# Designing an antibody Fv against a DUF4913 protein

The binder covers a helical face and the neighboring N-terminal loop of a DUF4913 domain-containing protein from Corynebacterium durum. All structures and binding changes here are computed by a model, not measured.

Target: MTAKSHEFKFQTVYEFVDQFILVTYATPPSRTRSVNWAPQWWSHPEAMLRLHTLWMSYETMRKDAPATFLEPFLRLSCDYHMRYLMQEGGVFAACKKQDFDSVPLRTTPIHEEHEEKEE

Starting Fv: VH: QVQLVQSGSEVKKPGASVTVSCKASGYIFILHMIHWVRQAPGQGLEWIGWIYPYFGITNYGQKFEDRVSMTRETSISTAYMELRSLRSDDTAVYYCLTLFFKDDSLHAYWGQGTLVTVSS VL: DIQMTQSPSTLSASVGDRVTITCRASQTINDSLAWYQQKPGKAPNILIYKASTLQNGVPARFSGGGSGTEFTLTISGLQPDDFATYYCQQSRRSTRTFGQGTKVEIK

Predicted starting complex, target first:
Amino acid sequence: MTAKSHEFKFQTVYEFVDQFILVTYATPPSRTRSVNWAPQWWSHPEAMLRLHTLWMSYETMRKDAPATFLEPFLRLSCDYHMRYLMQEGGVFAACKKQDFDSVPLRTTPIHEEHEEKEE
Amino acid sequence: QVQLVQSGSEVKKPGASVTVSCKASGYIFILHMIHWVRQAPGQGLEWIGWIYPYFGITNYGQKFEDRVSMTRETSISTAYMELRSLRSDDTAVYYCLTLFFKDDSLHAYWGQGTLVTVSS
Amino acid sequence: DIQMTQSPSTLSASVGDRVTITCRASQTINDSLAWYQQKPGKAPNILIYKASTLQNGVPARFSGGGSGTEFTLTISGLQPDDFATYYCQQSRRSTRTFGQGTKVEIK
């Protein structure tokens, strides 16, 4: 038994992003050019995974220490992942005007070298 | 294509336990809650609980809290619901479902249902 | 758990009618309400989420209203395909709950 049932503040990752993340990291108009974000953030697997992880950390830490959790949550987890998502060269880097799909990392099949083509 | 495929029907005696499985495909299993819902013959929908596969965190309806356990095996994208101490009024079709945004709308994907019959 | 109460339990109507189903929550759920439609022998389909947002592909004759503790599903100009059972469901709490259902029958 690894996880306890508890009442969430946000019932989905979408609520968490809309009601906490987007509000917390709102950018002044003078800095919008230096911040990368995609309106369809949920279509990027990296973003989904990082934001989902933040949501679960938020809910767990809030349950454990509701009066004091927010400082370490922001410092240890939230700022790290949000900077990673919004930085230059990150998953959202080219998405300010038009969302672009993430490209899977390439791999060579394990047995590809044993199936050489005859030419 | 998102698909939830459930295990086959079960016939059980009162006092026994049943486990229903739900194998997911076509989406990232660990990122989306699996809900379990049942429907007794001729009756309405009854929410049992959910599991969040990434952490294994669960939440159960008050009626079921003492008798239900939800687990998952992430390596095979499968969720499980165990209902213990079965009674005849647990006879129902048991559904798994998941919900997530696609094409700017919330989609609900349901398993085909598993009939569990509890009889003497 | 938040109790959800639907009325009426059964509703008889004719094609073309305007029907309204109500759903009451035992405490405020803000707008965290969904409506599902279920036809016999099939799994339910979501129609409306967040009280009033239509799922893609749901005909415009369906509308959702209300907030807090009182919610409505309205079908304007009932069609043959709309004879089904309708359920409200709250998601304000981690424990979800359904209403008992409203069966819409042909008169």

Numbering runs sequentially along each chain, not by an antibody scheme. Binder residues are marked VH or VL, and all others are the target's. Each mutant is compared with the parent sequence, the best design so far.

## Around target Gln11

Q: Is VH His32 to Ile with VL Arg96 to Asn predicted to be beneficial, detrimental or neutral?

A: Detrimental. VH His32 only grazes Tyr14 and Met48, but VL Arg96 hydrogen-bonds to Gln11 and its backbone. The shorter Asn may not reach, though the mutant has no reliable pose to confirm this.

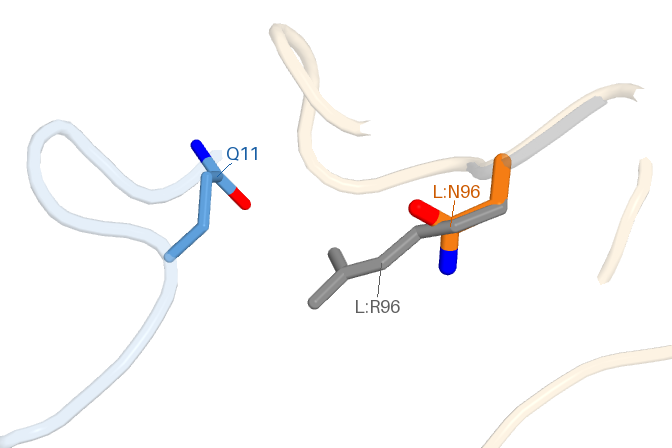
VL Arg96 to Asn beside Gln11, overlaid on the parent pose, with the old side chain gray, the new one orange and target residues blue. The close-ups each come from a single predicted structure, whose polar contacts are dashed; the text follows the consensus of the predictions, so the two can differ.

Q: Would VL Ser94 to Ile with VL Arg96 to Trp be expected to raise or lower binding?

A: Lower it, most likely. VL Ser94 hydrogen-bonds to Glu7, Gln11 and the Phe8 backbone. The model cannot place this mutant confidently, perhaps because both replacements bring hydrophobic bulk to a polar site.

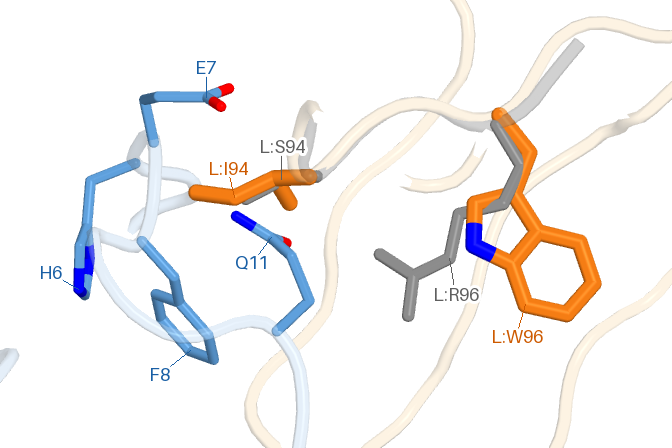
VL Ser94 to Ile and VL Arg96 to Trp near Glu7, Phe8 and Gln11, overlaid on the parent pose.

## The helical face and the N-terminal loop

Q: Does VH Tyr52 to Gly strengthen predicted binding?

A: No, it gets weaker. VH Tyr52 hydrogen-bonds to target His52 and packs against it and Met56. Gly has no side chain to cover that surface, which may explain why no dependable pose emerges.

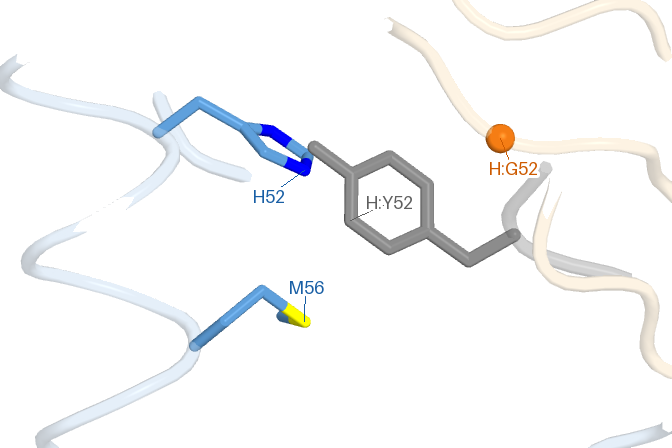
VH Tyr52 to Gly beside target His52 and Met56.

Q: Which label fits the prediction for VH Gly56 to Trp with VL Arg96 to Tyr: beneficial, detrimental or neutral?

A: Detrimental. VH Gly56 just brushes Ala3, and Trp could strain its loop, while Tyr may not reproduce the bonds from VL Arg96 to Gln11. The pose is too uncertain to separate these possibilities.

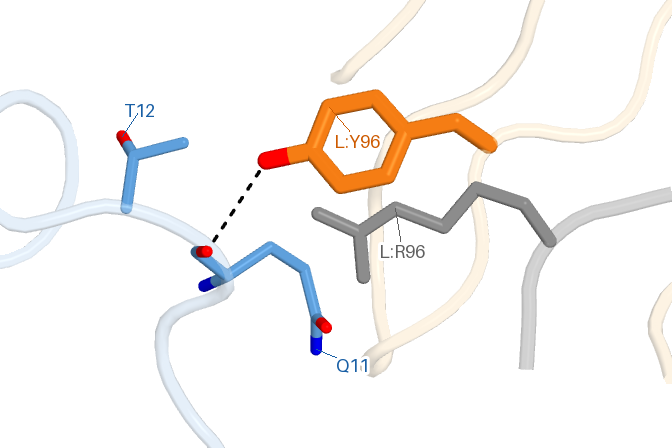
VL Arg96 to Tyr beside Gln11 and Thr12.

Q: Should VH Leu31 to Phe with VL Ser94 to Gly raise or lower predicted binding?

A: Lower it, most likely. VH Leu31 nestles against Met48, Leu49 and His52, where a rigid ring may fit poorly. Gly also removes the hydrogen-bonding hydroxyl of VL Ser94. The new contacts cannot be reliably modelled.

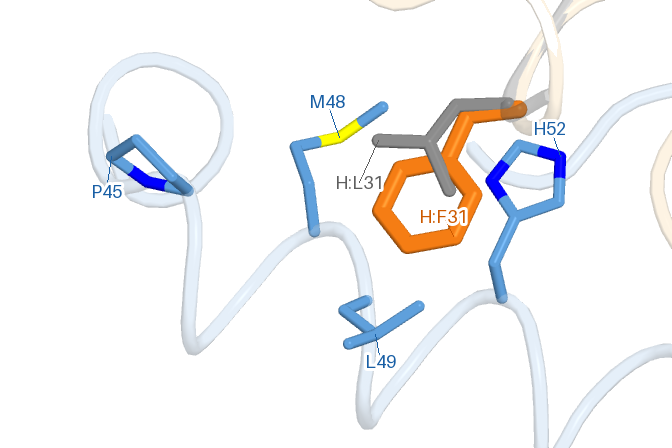
VH Leu31 to Phe near Met48, Leu49 and His52, overlaid on the parent pose.

Q: Does VL Ser94 to Tyr strengthen modelled binding?

A: No, it weakens it, and the pose becomes uncertain. Tyr keeps a hydroxyl but holds it much farther out, so a hydroxyl alone seems insufficient beside Glu7, Phe8 and Gln11.

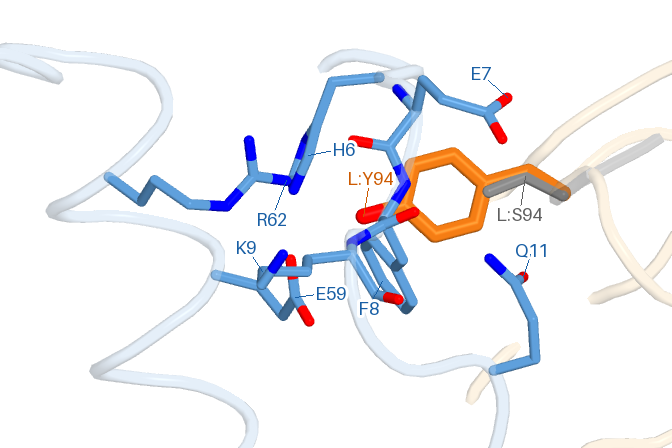
VL Ser94 to Tyr near Glu7, Phe8 and Gln11, overlaid on the parent pose.

Q: Is VH Ile57 to Thr with VL Ser91 to Leu expected to be beneficial, detrimental or neutral?

A: Detrimental. VH Ile57 lightly touches Ala3, Lys4, Phe8 and Met56, and VL Ser91 skims Gln11. The mutant lacks a trustworthy pose, and such faint contacts do not explain why.

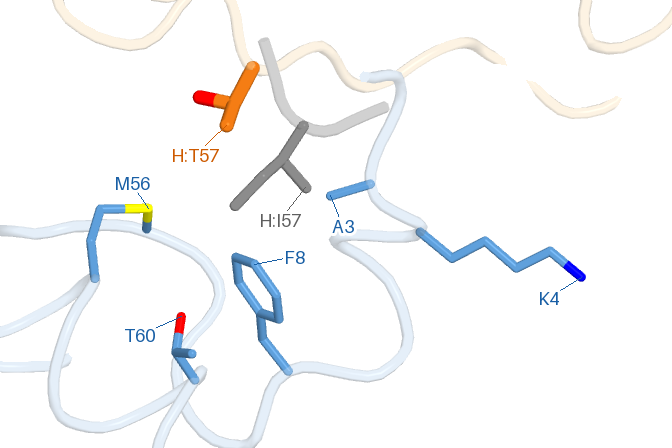
VH Ile57 to Thr near Ala3, Lys4, Phe8 and Met56.

Q: Would VH Tyr52 to Ile be expected to raise or lower binding?

A: Raise it, most likely. Ile gives up the contacts with target His52, keeps Met56, and gains Phe8 and Trp55. A branched hydrophobic side chain appears to suit this greasy patch, even though VH Leu31 loses its backbone hydrogen bond to His52 and VH Met33 stops packing against Trp55. This mutant becomes the parent sequence.

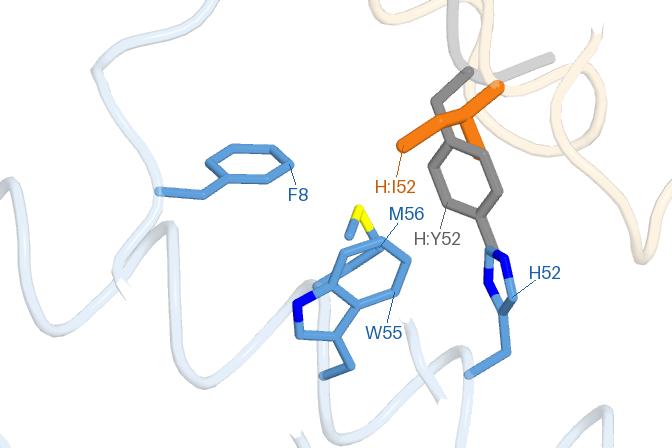
VH Tyr52 to Ile among target Phe8, His52, Trp55 and Met56.

## The CDR3 loops and VH CDR2

Q: Does VH Phe101 to Leu with VL Arg92 to Pro strengthen predicted binding?

A: No, it gets much weaker, with no credible pose. VH Phe101 rests against Tyr14 and Trp42, and its backbone hydrogen-bonds to Tyr14. VL Arg92 now only grazes Glu7 and Gln11, but Pro could distort the loop carrying VL Ser94. Either replacement may be responsible.

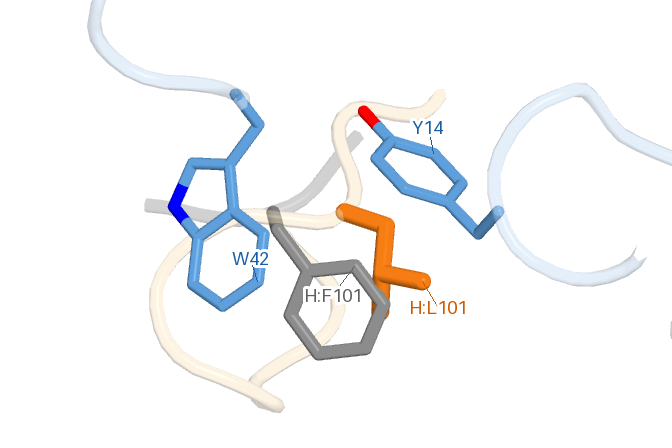
VH Phe101 to Leu beside Tyr14 and Trp42, overlaid on the parent pose.

Q: Is VH Tyr54 to Gln with VH Phe101 to Lys predicted to be beneficial, detrimental or neutral?

A: Beneficial. VH Tyr54 leans on Leu49, whereas Gln lies against His52 and hydrogen-bonds to it and Thr53. VH Lys101 keeps the backbone bond to Tyr14 and still packs against Tyr14 and Trp42, plausibly through its long carbon stem. VH Leu31 also gains packing with His52, and VL Ser94 with Glu7. Neither replacement can take sole credit, and both enter the parent sequence.

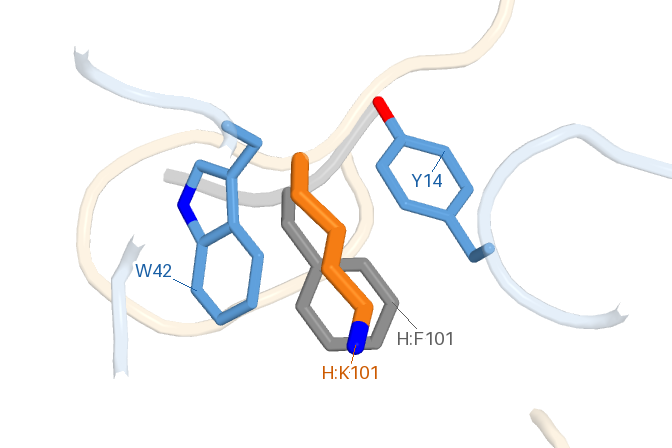
VH Phe101 to Lys beside Tyr14 and Trp42.

Q: Should VH Ile57 to Val with VH Asp104 to Phe raise or lower predicted binding?

A: Lower it, most likely. VH position 57 remains marginal. At VH 104, Phe keeps the packing with Gln40 and adds Trp42, but forfeits Asp's hydrogen bond to Gln40. VH Ile28 gains contact with Pro45 as VL Ser94 loses its packing with Glu7. The added hydrophobic contact apparently does not cover the losses.

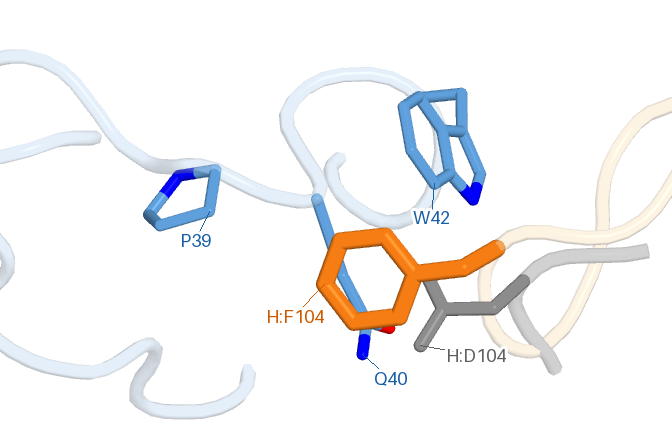
VH Asp104 to Phe near Pro39, Gln40 and Trp42.

Q: Does VH Ile52 to Tyr with VH Gln54 to Leu strengthen modelled binding?

A: No, it gets far weaker. Tyr returns to target His52 and Met56, abandoning Phe8 and Trp55. Leu cannot make Gln's hydrogen bonds and finds no lasting contact. Renewed packing of VH Ile28 with Pro45 and VH Met33 with Trp55 does not compensate.

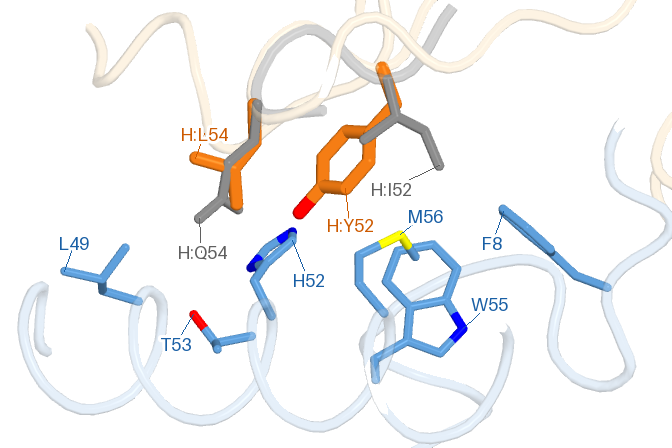
VH Ile52 to Tyr and VH Gln54 to Leu near target Phe8, His52, Thr53, Trp55 and Met56.

## VL CDR3 with VH CDR1 and CDR2

Q: Which label fits the prediction for VL Ser94 to Tyr with VL Arg96 to Gln: beneficial, detrimental or neutral?

A: Strongly detrimental. Both parent residues hydrogen-bond to Gln11, and VL Ser94 also bonds to Glu7 and Phe8. No convincing pose remains. Tyr already lowers the prediction alone, so the share due to Gln is unknown.

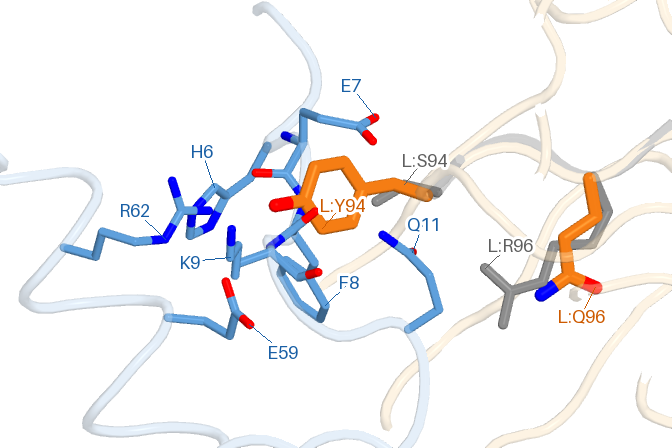
VL Ser94 to Tyr and VL Arg96 to Gln near Glu7, Phe8 and Gln11, overlaid on the parent pose.

Q: Would VH Leu31 to Trp with VH Gln54 to Glu be expected to raise or lower binding?

A: Lower it sharply, most likely. Trp keeps Met48, reaches Pro45 and makes a backbone bond to His52, but no longer packs against Leu49 or His52. Glu only brushes His52, losing Gln's hydrogen bonds, perhaps because it lacks an amide donor. The pose shifts, parting VH Ile52 from Trp55 and loosening VL Ser94 against Glu7.

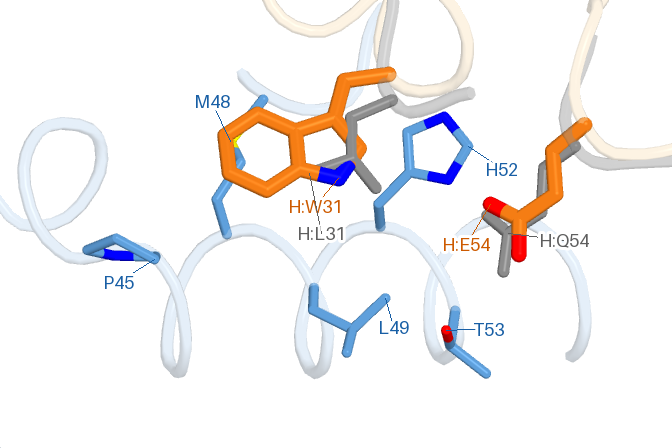
VH Leu31 to Trp and VH Gln54 to Glu near Pro45, Met48, Leu49, His52 and Thr53.

Q: Does VH Trp50 to Leu with VH Ile52 to Val strengthen predicted binding?

A: No, it weakens it greatly, and the model settles on no pose with confidence. Both parent residues press against Phe8, with VH Ile52 also covering Trp55 and Met56. Shrinking both probably leaves this patch underfilled.

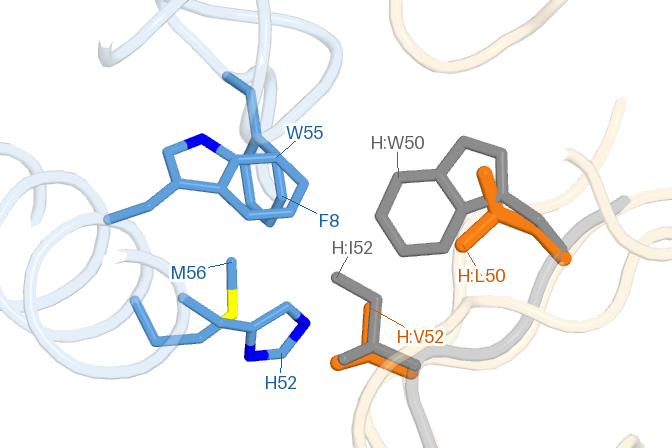
VH Trp50 to Leu and VH Ile52 to Val near Phe8, Trp55 and Met56, overlaid on the parent pose.

Q: Is VL Ser94 to Leu expected to be beneficial, detrimental or neutral?

A: Strongly detrimental. Leu packs against Glu7 and Phe8, but of Ser's hydrogen bonds only the backbone one to Glu7 survives. VL Arg93 loses its salt bridge with Glu7, and VL Arg96 its bond to the Gln11 backbone. This suggests that the small Ser supports the surrounding polar network.

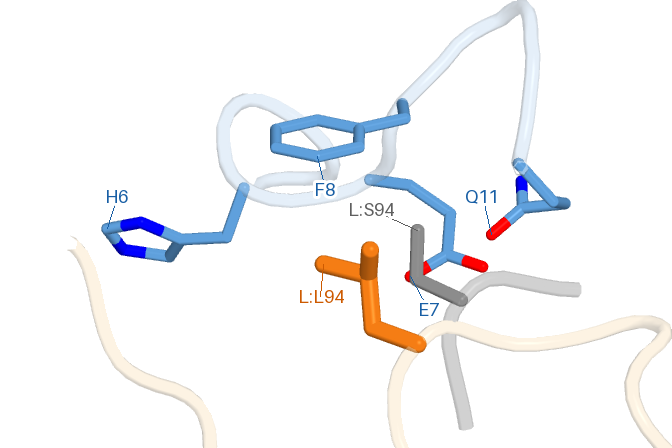
VL Ser94 to Leu among His6, Glu7, Phe8 and Gln11.

Q: Should VH His32 to Val with VH Gln54 to His raise or lower predicted binding?

A: Lower it considerably, most likely. Val loses the faint contacts with Tyr14 and Met48. VH His54 only grazes Thr53, and the pose moves. Its ring may be unable to span His52 and Thr53 as the flexible Gln does.

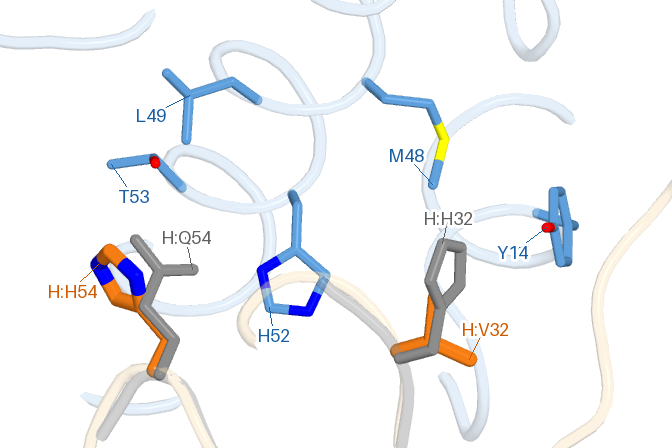
VH His32 to Val and VH Gln54 to His near Tyr14, Met48, His52 and Thr53.

## What the target wants

The best design carries VH Tyr52 to Ile, VH Tyr54 to Gln and VH Phe101 to Lys. It is predicted to bind far better than the start, with moderate confidence in the interface.

Final Fv: VH: QVQLVQSGSEVKKPGASVTVSCKASGYIFILHMIHWVRQAPGQGLEWIGWIIPQFGITNYGQKFEDRVSMTRETSISTAYMELRSLRSDDTAVYYCLTLFKKDDSLHAYWGQGTLVTVSS VL: DIQMTQSPSTLSASVGDRVTITCRASQTINDSLAWYQQKPGKAPNILIYKASTLQNGVPARFSGGGSGTEFTLTISGLQPDDFATYYCQQSRRSTRTFGQGTKVEIK

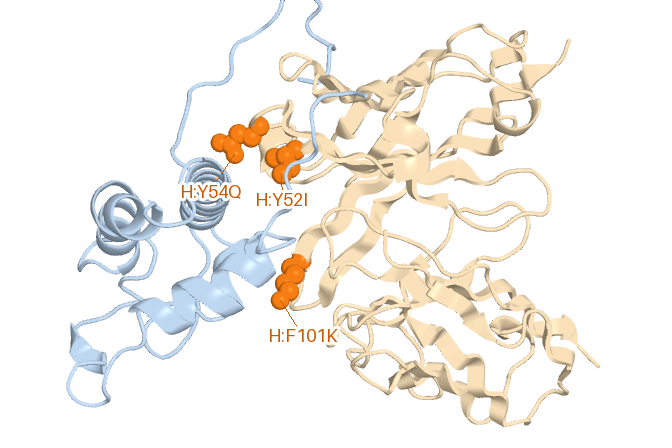
The final complex, with the target pale blue, the binder pale orange and side chains that differ from the start as orange spheres.

The predictions favor hydrophobic packing over Phe8, Trp55 and Met56, supplied by VH Trp50, Ile52 and Phe55, with VH Leu31 against Met48, Leu49 and His52. At VH 52, Ile outperforms Tyr, and Tyr outperforms Gly.

The polar sites appear to want well-placed hydrogen-bonding partners: VH Gln54 for His52 and Thr53, VH Asp104 for Gln40, and VL Arg93, Ser94 and Arg96 for Glu7 and Gln11. Against Tyr14 and Trp42, VH 101 accepts Lys as well as Phe.

Above all, the predictions argue against bulk at VL 94. With less certainty, since these replacements come only in pairs, they also disfavor replacing VL Arg96, enlarging VH Leu31, shrinking VH Trp50 and Ile52, or exchanging VH Gln54 for Leu, Glu or His.